Biochemist: How does an antibody grip a surface crowded with carboxylates, with a hydrophobic patch and arginines alongside? That is the problem at this site on an acyl carrier protein from Actinomycetes.

The target: MSTEVVVEVVAQLLDVDEEELTAQRPLAAIAGWDSVNSLRVLVYLERELNVSLDYERFVAAQTVGDLAAITADAQRAGARP

The starting Fv: VH: QVQLQQSGPRLVRPSQTLSLTCAISGDSISSSDLAWSWIRQSPSRGLEWLGRTRVGSSPRNYYAVSVKSRITVNPDTSRNQFTLQLNSVTPEDTALYYCARGPLRRSKGNAIDYWGQGTLVTVSS VL: QSALTQPASVSGSPGQSITISCTGTSSDIGLFEFLSWYQQHPDKAPKVLLYDVSKRASGVSSRFSGSKSGNTASLTISGLQAEDQADYHCSSGPLPSGYVFGGGTKLTVL

Predicted structure:
């Protein structure tokens, strides 16, 4: 679930094929991944899922799987009420 | 040429379920990077997106918070159509309902590019 | 989700230019290019005019143009014609969870 949403968001924002976005895919290898677009991904995920993501983990993330783990952790922490 | 053709009852009693169908021609509901939505329009609220379905390699449904507890959008790949079910309707659900298609990729034109003809559904006793 | 704010109505004379505004948040408009405009004549479905802020849909006249500055997007119609009298809606999206619409603007051509 979290992986699928992250893949959908990254593919849409960076205009890349979802099939390229395996969990092991390095973020730096994705066309268009830069500081501006990473912020856009962060803001988009936070808004769409109504969560707050751990910013320090987000900026340290290296793979699509790292983003998925960060997102899953935030959803679990925010799932209350 | 893509066309979205709507069908379903135009009068629904309060507390019952509103059901509409959208038949797709000129395209496949299973096409990648497309979302199939229901949108309604009323004088008091304007255009309101209600929910969408996505079929294909990453199937997913999303619903607007305002109707999430009452709505289901179902794809039917064998008939190339999708449906809206809105449970427990009240007169506030009286609106013009549209089905719609929108690409999910910027390279495909990031907008709702095809709309059904609209179905006015009245909820009253 | 936050609604996009549009003026309820605008008017103009044939041949003039008018601008319709659409104001939202940084997550609706400022940070992203997912802003579209739709034209809707009475008793018709909306029809896309612009997407990605300023790109015209196929068959749309160059009299329709779009821009944004900060959290406000603008639709400009130049050379106003009687058939431009319609409702105009801005929209942000697609998002994974759908679209957000403005309240709509009724354009009257006097």

Structural biologist: Every structure and outcome here is a computed prediction, untested by experiment. H: and L: mark the antibody's heavy and light chains, target residues have no prefix, and numbering is sequential along each chain. Initially, heavy-chain arginines face E8, D15, D17 and E18, while the light chain covers L13, V43 and Y44.

Biochemist: Is binding better after H:R52->N with L:P94->L, or not?

Structural biologist: Not better; it's predicted to be about unchanged, so the starting design remains the incumbent, our best so far. In CDR-H2, asparagine gives up the salt bridge to E8. In CDR-L3, leucine rests against Q12, L13 and Y44, keeping the backbone hydrogen bond to Y44 while the one to Q12 passes to L:L95. Gains and losses may cancel.

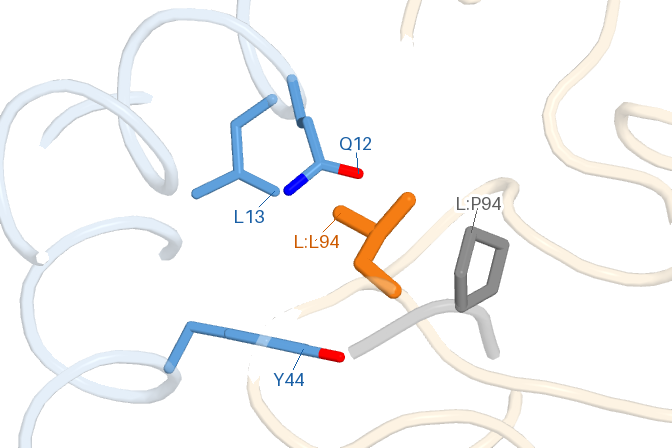
L:P94->L beside Q12, L13 and Y44, with the old side chain gray, the new one orange and target residues blue. Each close-up shows one of several predicted models, with close polar atoms joined by dashes; the discussion ignores those that don't recur across predictions.

Biochemist: Would ordering H:R54->Y with H:R106->Q give me a better binder than I have now?

Structural biologist: No, a worse one is predicted. H:R54 in CDR-H2 forms salt bridges with E8 and E18, which tyrosine cannot do, while H:R106 in CDR-H3 only grazes Q12, L13 and D15. The mutant cannot be placed reliably on the target, and this pairing doesn't separate the mutations' effects.

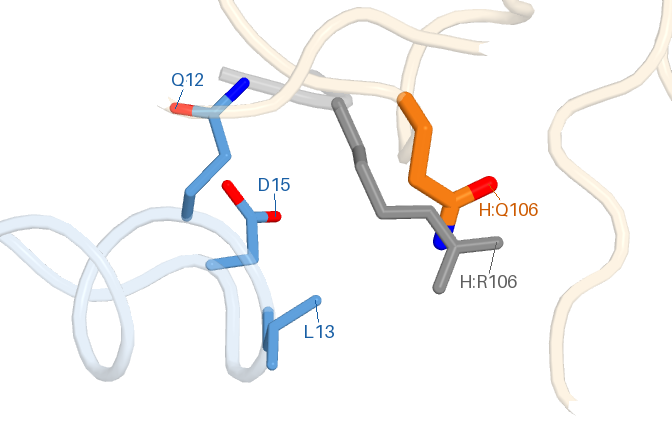
H:R106->Q with Q12, L13 and D15.

Biochemist: H:D33->K: keep or toss, binding-wise?

Structural biologist: Either. Predicted binding is essentially unaffected, so the incumbent stays. This CDR-H1 aspartate has no stable contact, and lysine reaches D17 to form a salt bridge. An exposed ion pair may barely repay the cost of shedding water.

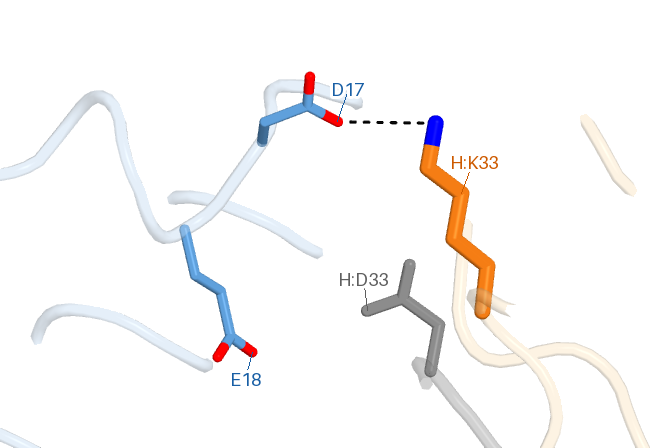
H:D33->K with D17 and E18.

Biochemist: Would you expect H:R54->T to loosen this binder's hold on the target?

Structural biologist: Yes, the modelled hold loosens. Threonine is short and neutral, unable to reproduce arginine's salt bridges with E8 and E18, and no dependable binding arrangement emerges. Since this mutation stands alone, I infer that a long, positive side chain matters between those glutamates.

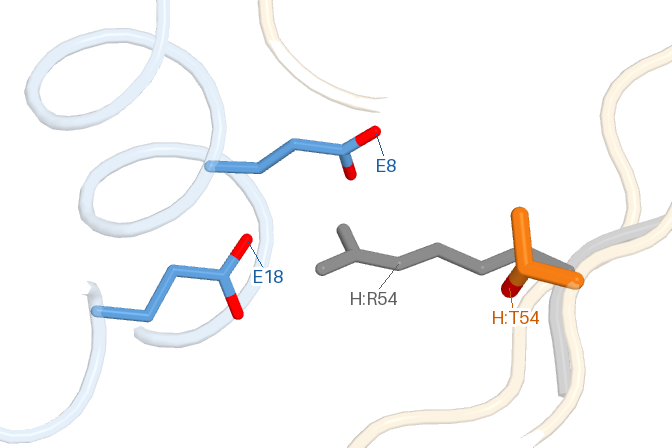
H:R54->T with E8 and E18, the mutant overlaid on the incumbent's pose.

Biochemist: Is binding better after H:R106->L?

Structural biologist: No, it's predicted to be worse. Leucine might seem a natural partner for L13, but the mutant's placement becomes uncertain. Arginine's faint contacts don't explain the loss.

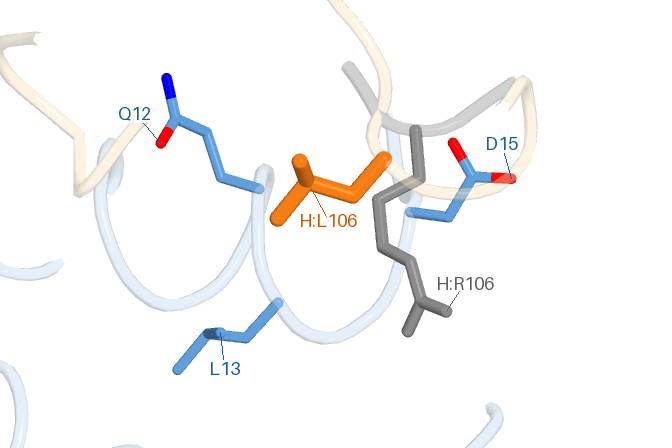
H:R106->L with Q12, L13 and D15.

Biochemist: Would ordering L:A57->P get me a better binder?

Structural biologist: No, an equivalent one by prediction, so we retain alanine. Proline restricts the backbone, but this CDR-L2 position makes no lasting target contact with either residue.

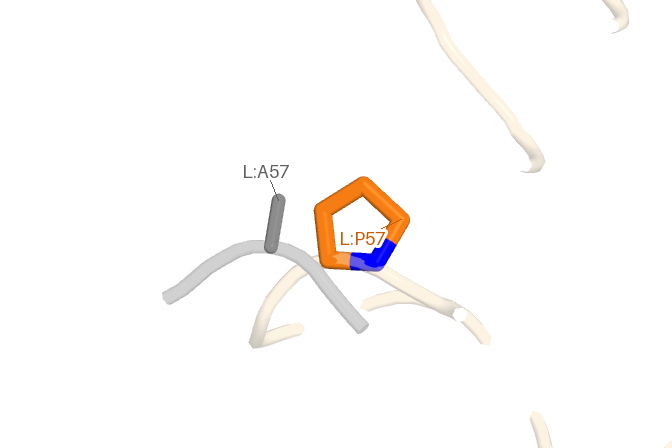
L:A57->P, with no target residue near enough to draw.

Biochemist: Keep or toss H:S107->G?

Structural biologist: Either; computed binding hardly moves, and the incumbent stands. Removing this CDR-H3 hydroxyl costs the hydrogen bond to D15, which glycine merely brushes. H:R105 also loses its bond to the V16 backbone, while L:L31 gains packing on R40. The serine's bond appears dispensable here.

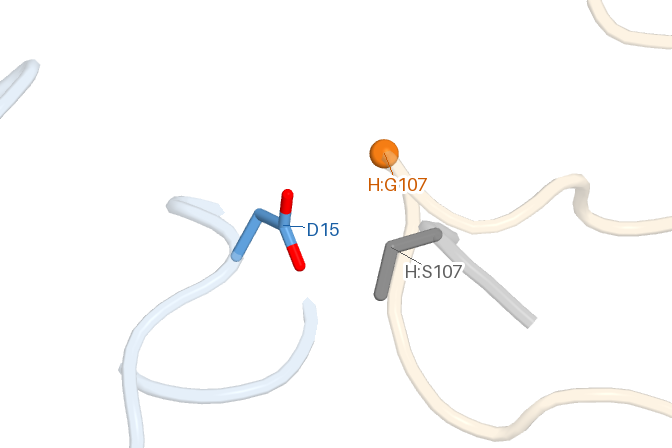
H:S107->G with D15.

Biochemist: Would you expect H:R106->F to loosen the hold?

Structural biologist: Yes, it's predicted to loosen. Where arginine skims Q12, L13 and D15, phenylalanine leaves no trustworthy complex to inspect. Taken with leucine, and less cleanly glutamine, that suggests this incumbent accommodates sizeable neutral side chains poorly there. Whether shape or charge is responsible remains unclear.

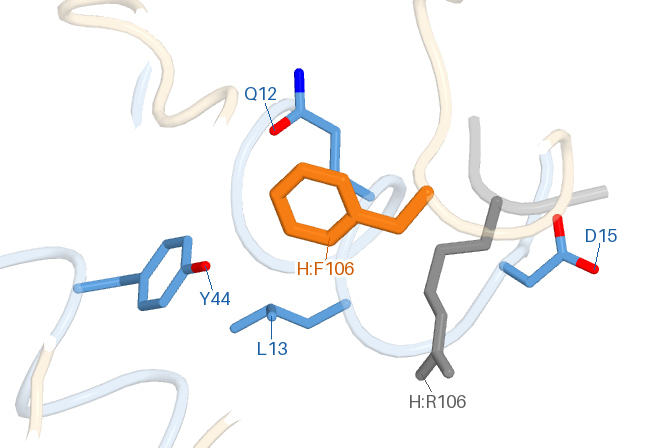
H:R106->F with Q12, L13, D15 and Y44.

Biochemist: Is binding better after L:L31->F with L:P94->A, or not?

Structural biologist: Not better; the prediction is about level, and neither is adopted. In CDR-L1, phenylalanine preserves leucine's backbone bond to R40 and contact with V43, and adds packing against L39 and R40. Alanine lies against Y44 but lacks the backbone bonds that proline makes to Q12 and Y44. Extra packing may just offset lost hydrogen bonding.

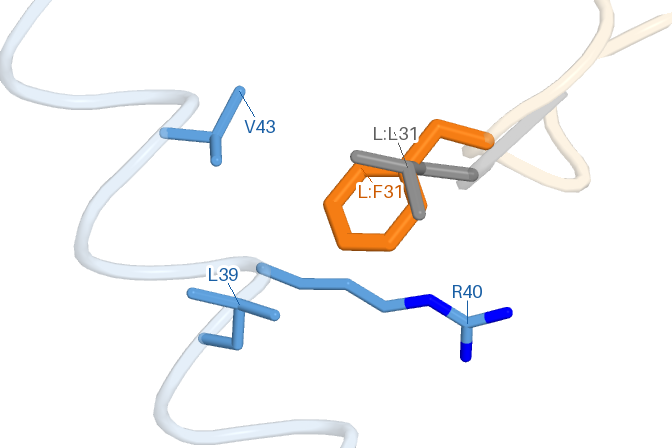
L:L31->F with L39, R40 and V43.

Biochemist: Would H:D33->N give me a better binder than the incumbent?

Structural biologist: No, I'd expect an equivalent binder, so aspartate stays. Neither residue engages the target steadily. With negative, neutral and positive side chains faring alike, charge here seems unimportant.

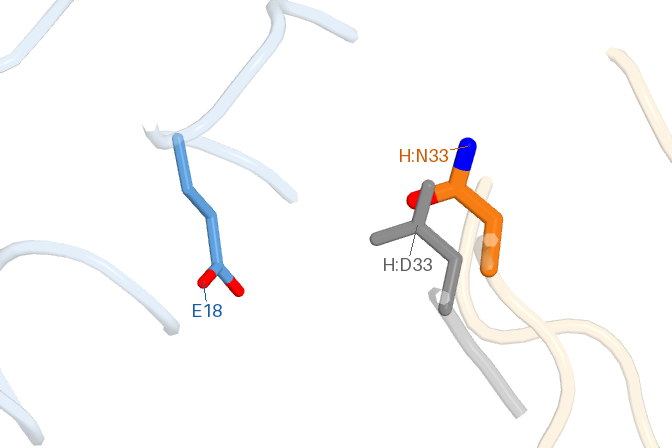
H:D33->N with E18.

Biochemist: H:R60->K: keep or toss?

Structural biologist: Either. Modelled binding is much the same, so arginine remains. In CDR-H2, it pairs with E8 and hydrogen-bonds to the E4 backbone, whereas lysine forms salt bridges with E4, E8 and E18. Meanwhile H:R52 and H:R54 lose E8, and H:R54 picks up E19. This acidic patch apparently lets positive charges exchange partners at little cost.

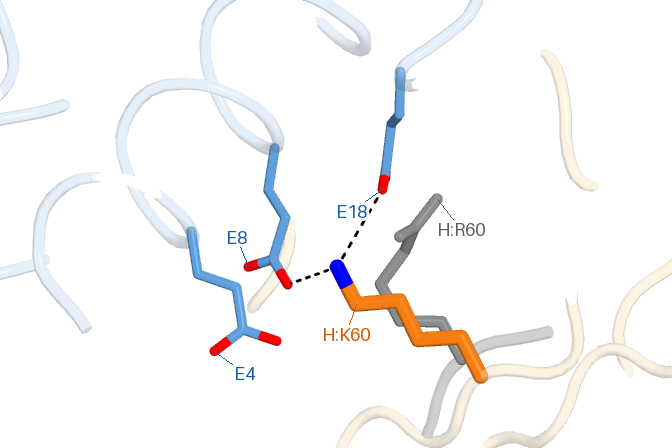
H:R60->K with E4, E8 and E18, the old binder overlaid on the new pose.

Biochemist: Would you expect H:S58->R with L:G93->P to loosen the hold?

Structural biologist: No, the predicted hold tightens, and this mutant becomes the incumbent. In CDR-H2, serine's hydrogen bond to E18 gives way to a salt bridge and packing. In CDR-L3, glycine has no steady contact and proline only brushes Y44, though it may stiffen the loop. Elsewhere, H:L104 settles against Q12 and L:L31 against L39 and R40, while H:R52 loses E8. Either mutation, or both, could be responsible.

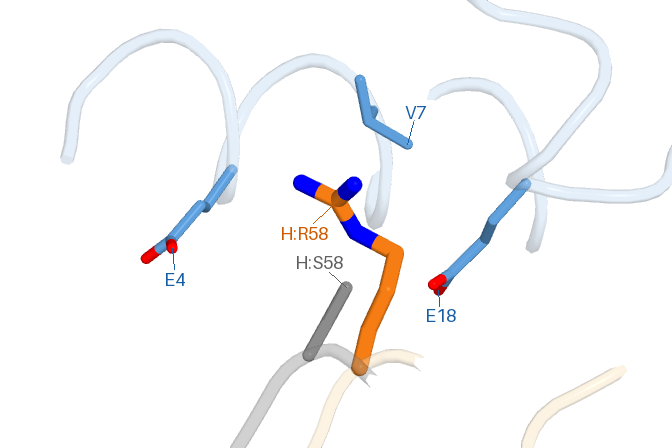
H:S58->R with E4, V7 and E18.

Biochemist: Is binding better after L:P94->R, or not?

Structural biologist: Better, yes, by a large predicted margin, making this the new incumbent. Proline has no steady contact by this stage, and arginine lies against R47 despite their like charges. Guanidinium groups can stack, but that alone hardly explains such a gain. Changes in CDR-H3 may contribute: H:R106 now meets L13, and it and H:S107 make backbone hydrogen bonds to D15, although H:R105 loses its salt bridge there.

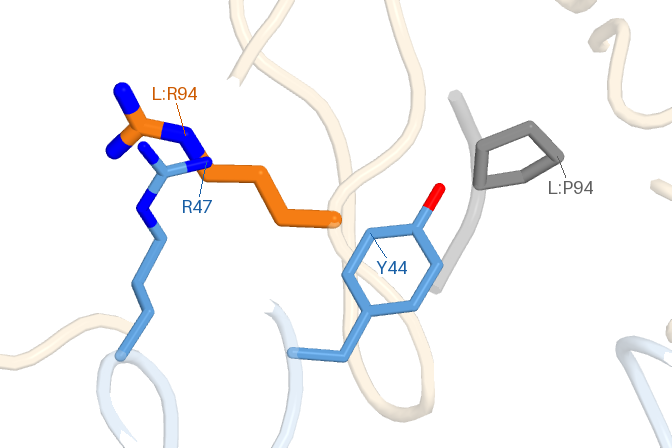
L:P94->R with Y44 and R47, the old binder overlaid on the new pose.

Biochemist: Would ordering L:L95->F give me a better binder than I have now?

Structural biologist: No, a far worse one is predicted, so leucine stays. This CDR-L3 residue nestles among Q12, L13 and Y44. Phenylalanine keeps Q12 and Y44 but loses L13. H:R106 also loses L13, along with its backbone bond to Q12, even as H:R105 regains its D15 salt bridge. The larger, rigid ring probably fits badly and disturbs the heavy-chain loop.

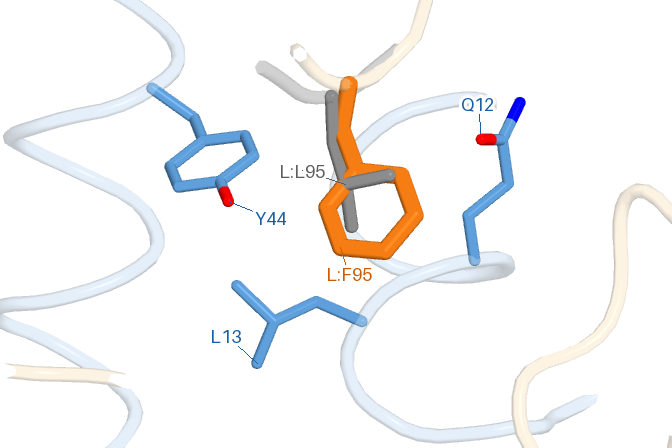
L:L95->F with Q12, L13 and Y44.

Biochemist: H:R106->A: keep or toss, binding-wise?

Structural biologist: Keep; predicted binding improves, and this becomes the incumbent. Alanine retains the backbone-to-backbone hydrogen bond with Q12 and the packing against L13. The backbone bond to D15 goes, but H:R105 recovers its salt bridge with that aspartate. So arginine's charge is unnecessary here, and a methyl group may fit where glutamine, leucine and phenylalanine don't. Those mutations sit in the starting design, however, so the surroundings could matter as much as size.

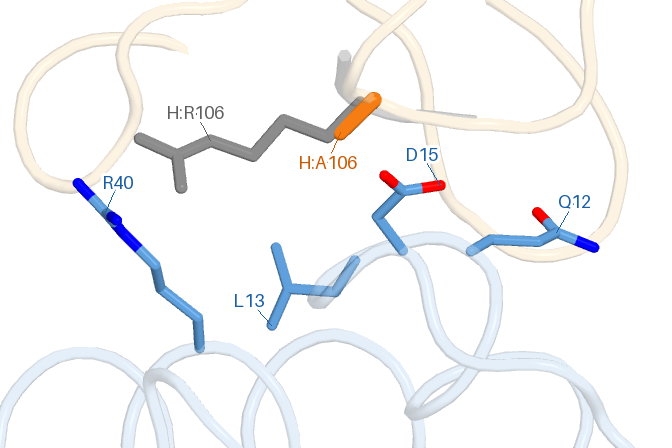
H:R106->A with Q12, L13, D15 and R40.

Biochemist: Which design comes out best overall?

Structural biologist: The one carrying H:S58->R, H:R106->A, L:G93->P and L:P94->R. It is predicted to bind far better than the start, with a confidently modelled interface.

Its sequence: VH: QVQLQQSGPRLVRPSQTLSLTCAISGDSISSSDLAWSWIRQSPSRGLEWLGRTRVGSRPRNYYAVSVKSRITVNPDTSRNQFTLQLNSVTPEDTALYYCARGPLRASKGNAIDYWGQGTLVTVSS VL: QSALTQPASVSGSPGQSITISCTGTSSDIGLFEFLSWYQQHPDKAPKVLLYDVSKRASGVSSRFSGSKSGNTASLTISGLQAEDQADYHCSSPRLPSGYVFGGGTKLTVL

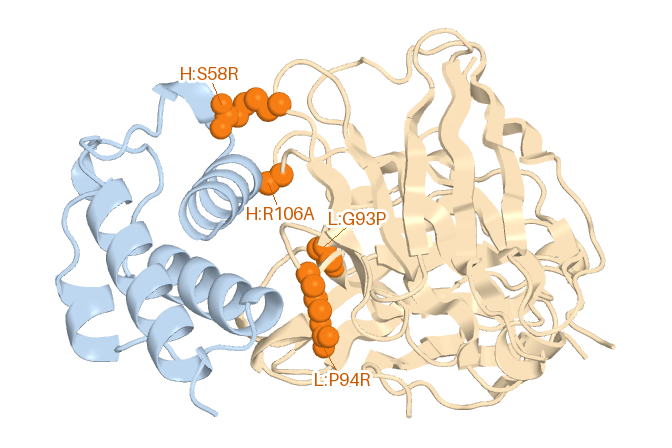
The whole final complex, with the target pale blue, the binder pale orange and side chains that differ from the start as orange spheres.

Biochemist: What does this target want from a binder?

Structural biologist: The predictions favor long, positive side chains at its carboxylates: H:R54 between E8 and E18, arginine or lysine at H:60 facing E4 and E8, and H:R105 at D15 and D17. H:R58 against E18 fits that pattern, though its benefit is seen only together with L:P93. An extra salt bridge alone, as at H:33, need not help.

On the hydrophobic patch, they favor leucine at L:95 against Q12, L13 and Y44, with L:L31, L:F32, L:F34 and L:P96 supplying the surrounding packing. Nearby, L:D28 pairs with R47 and L:S97 hydrogen-bonds to E48. In the later designs, arginine is favored at L:94 despite neighboring R47, as is alanine at H:106, where the backbone meets Q12.

They argue against neutral replacements for H:R54, phenylalanine at L:95 and, at least in the starting design, sizeable neutral residues at H:106.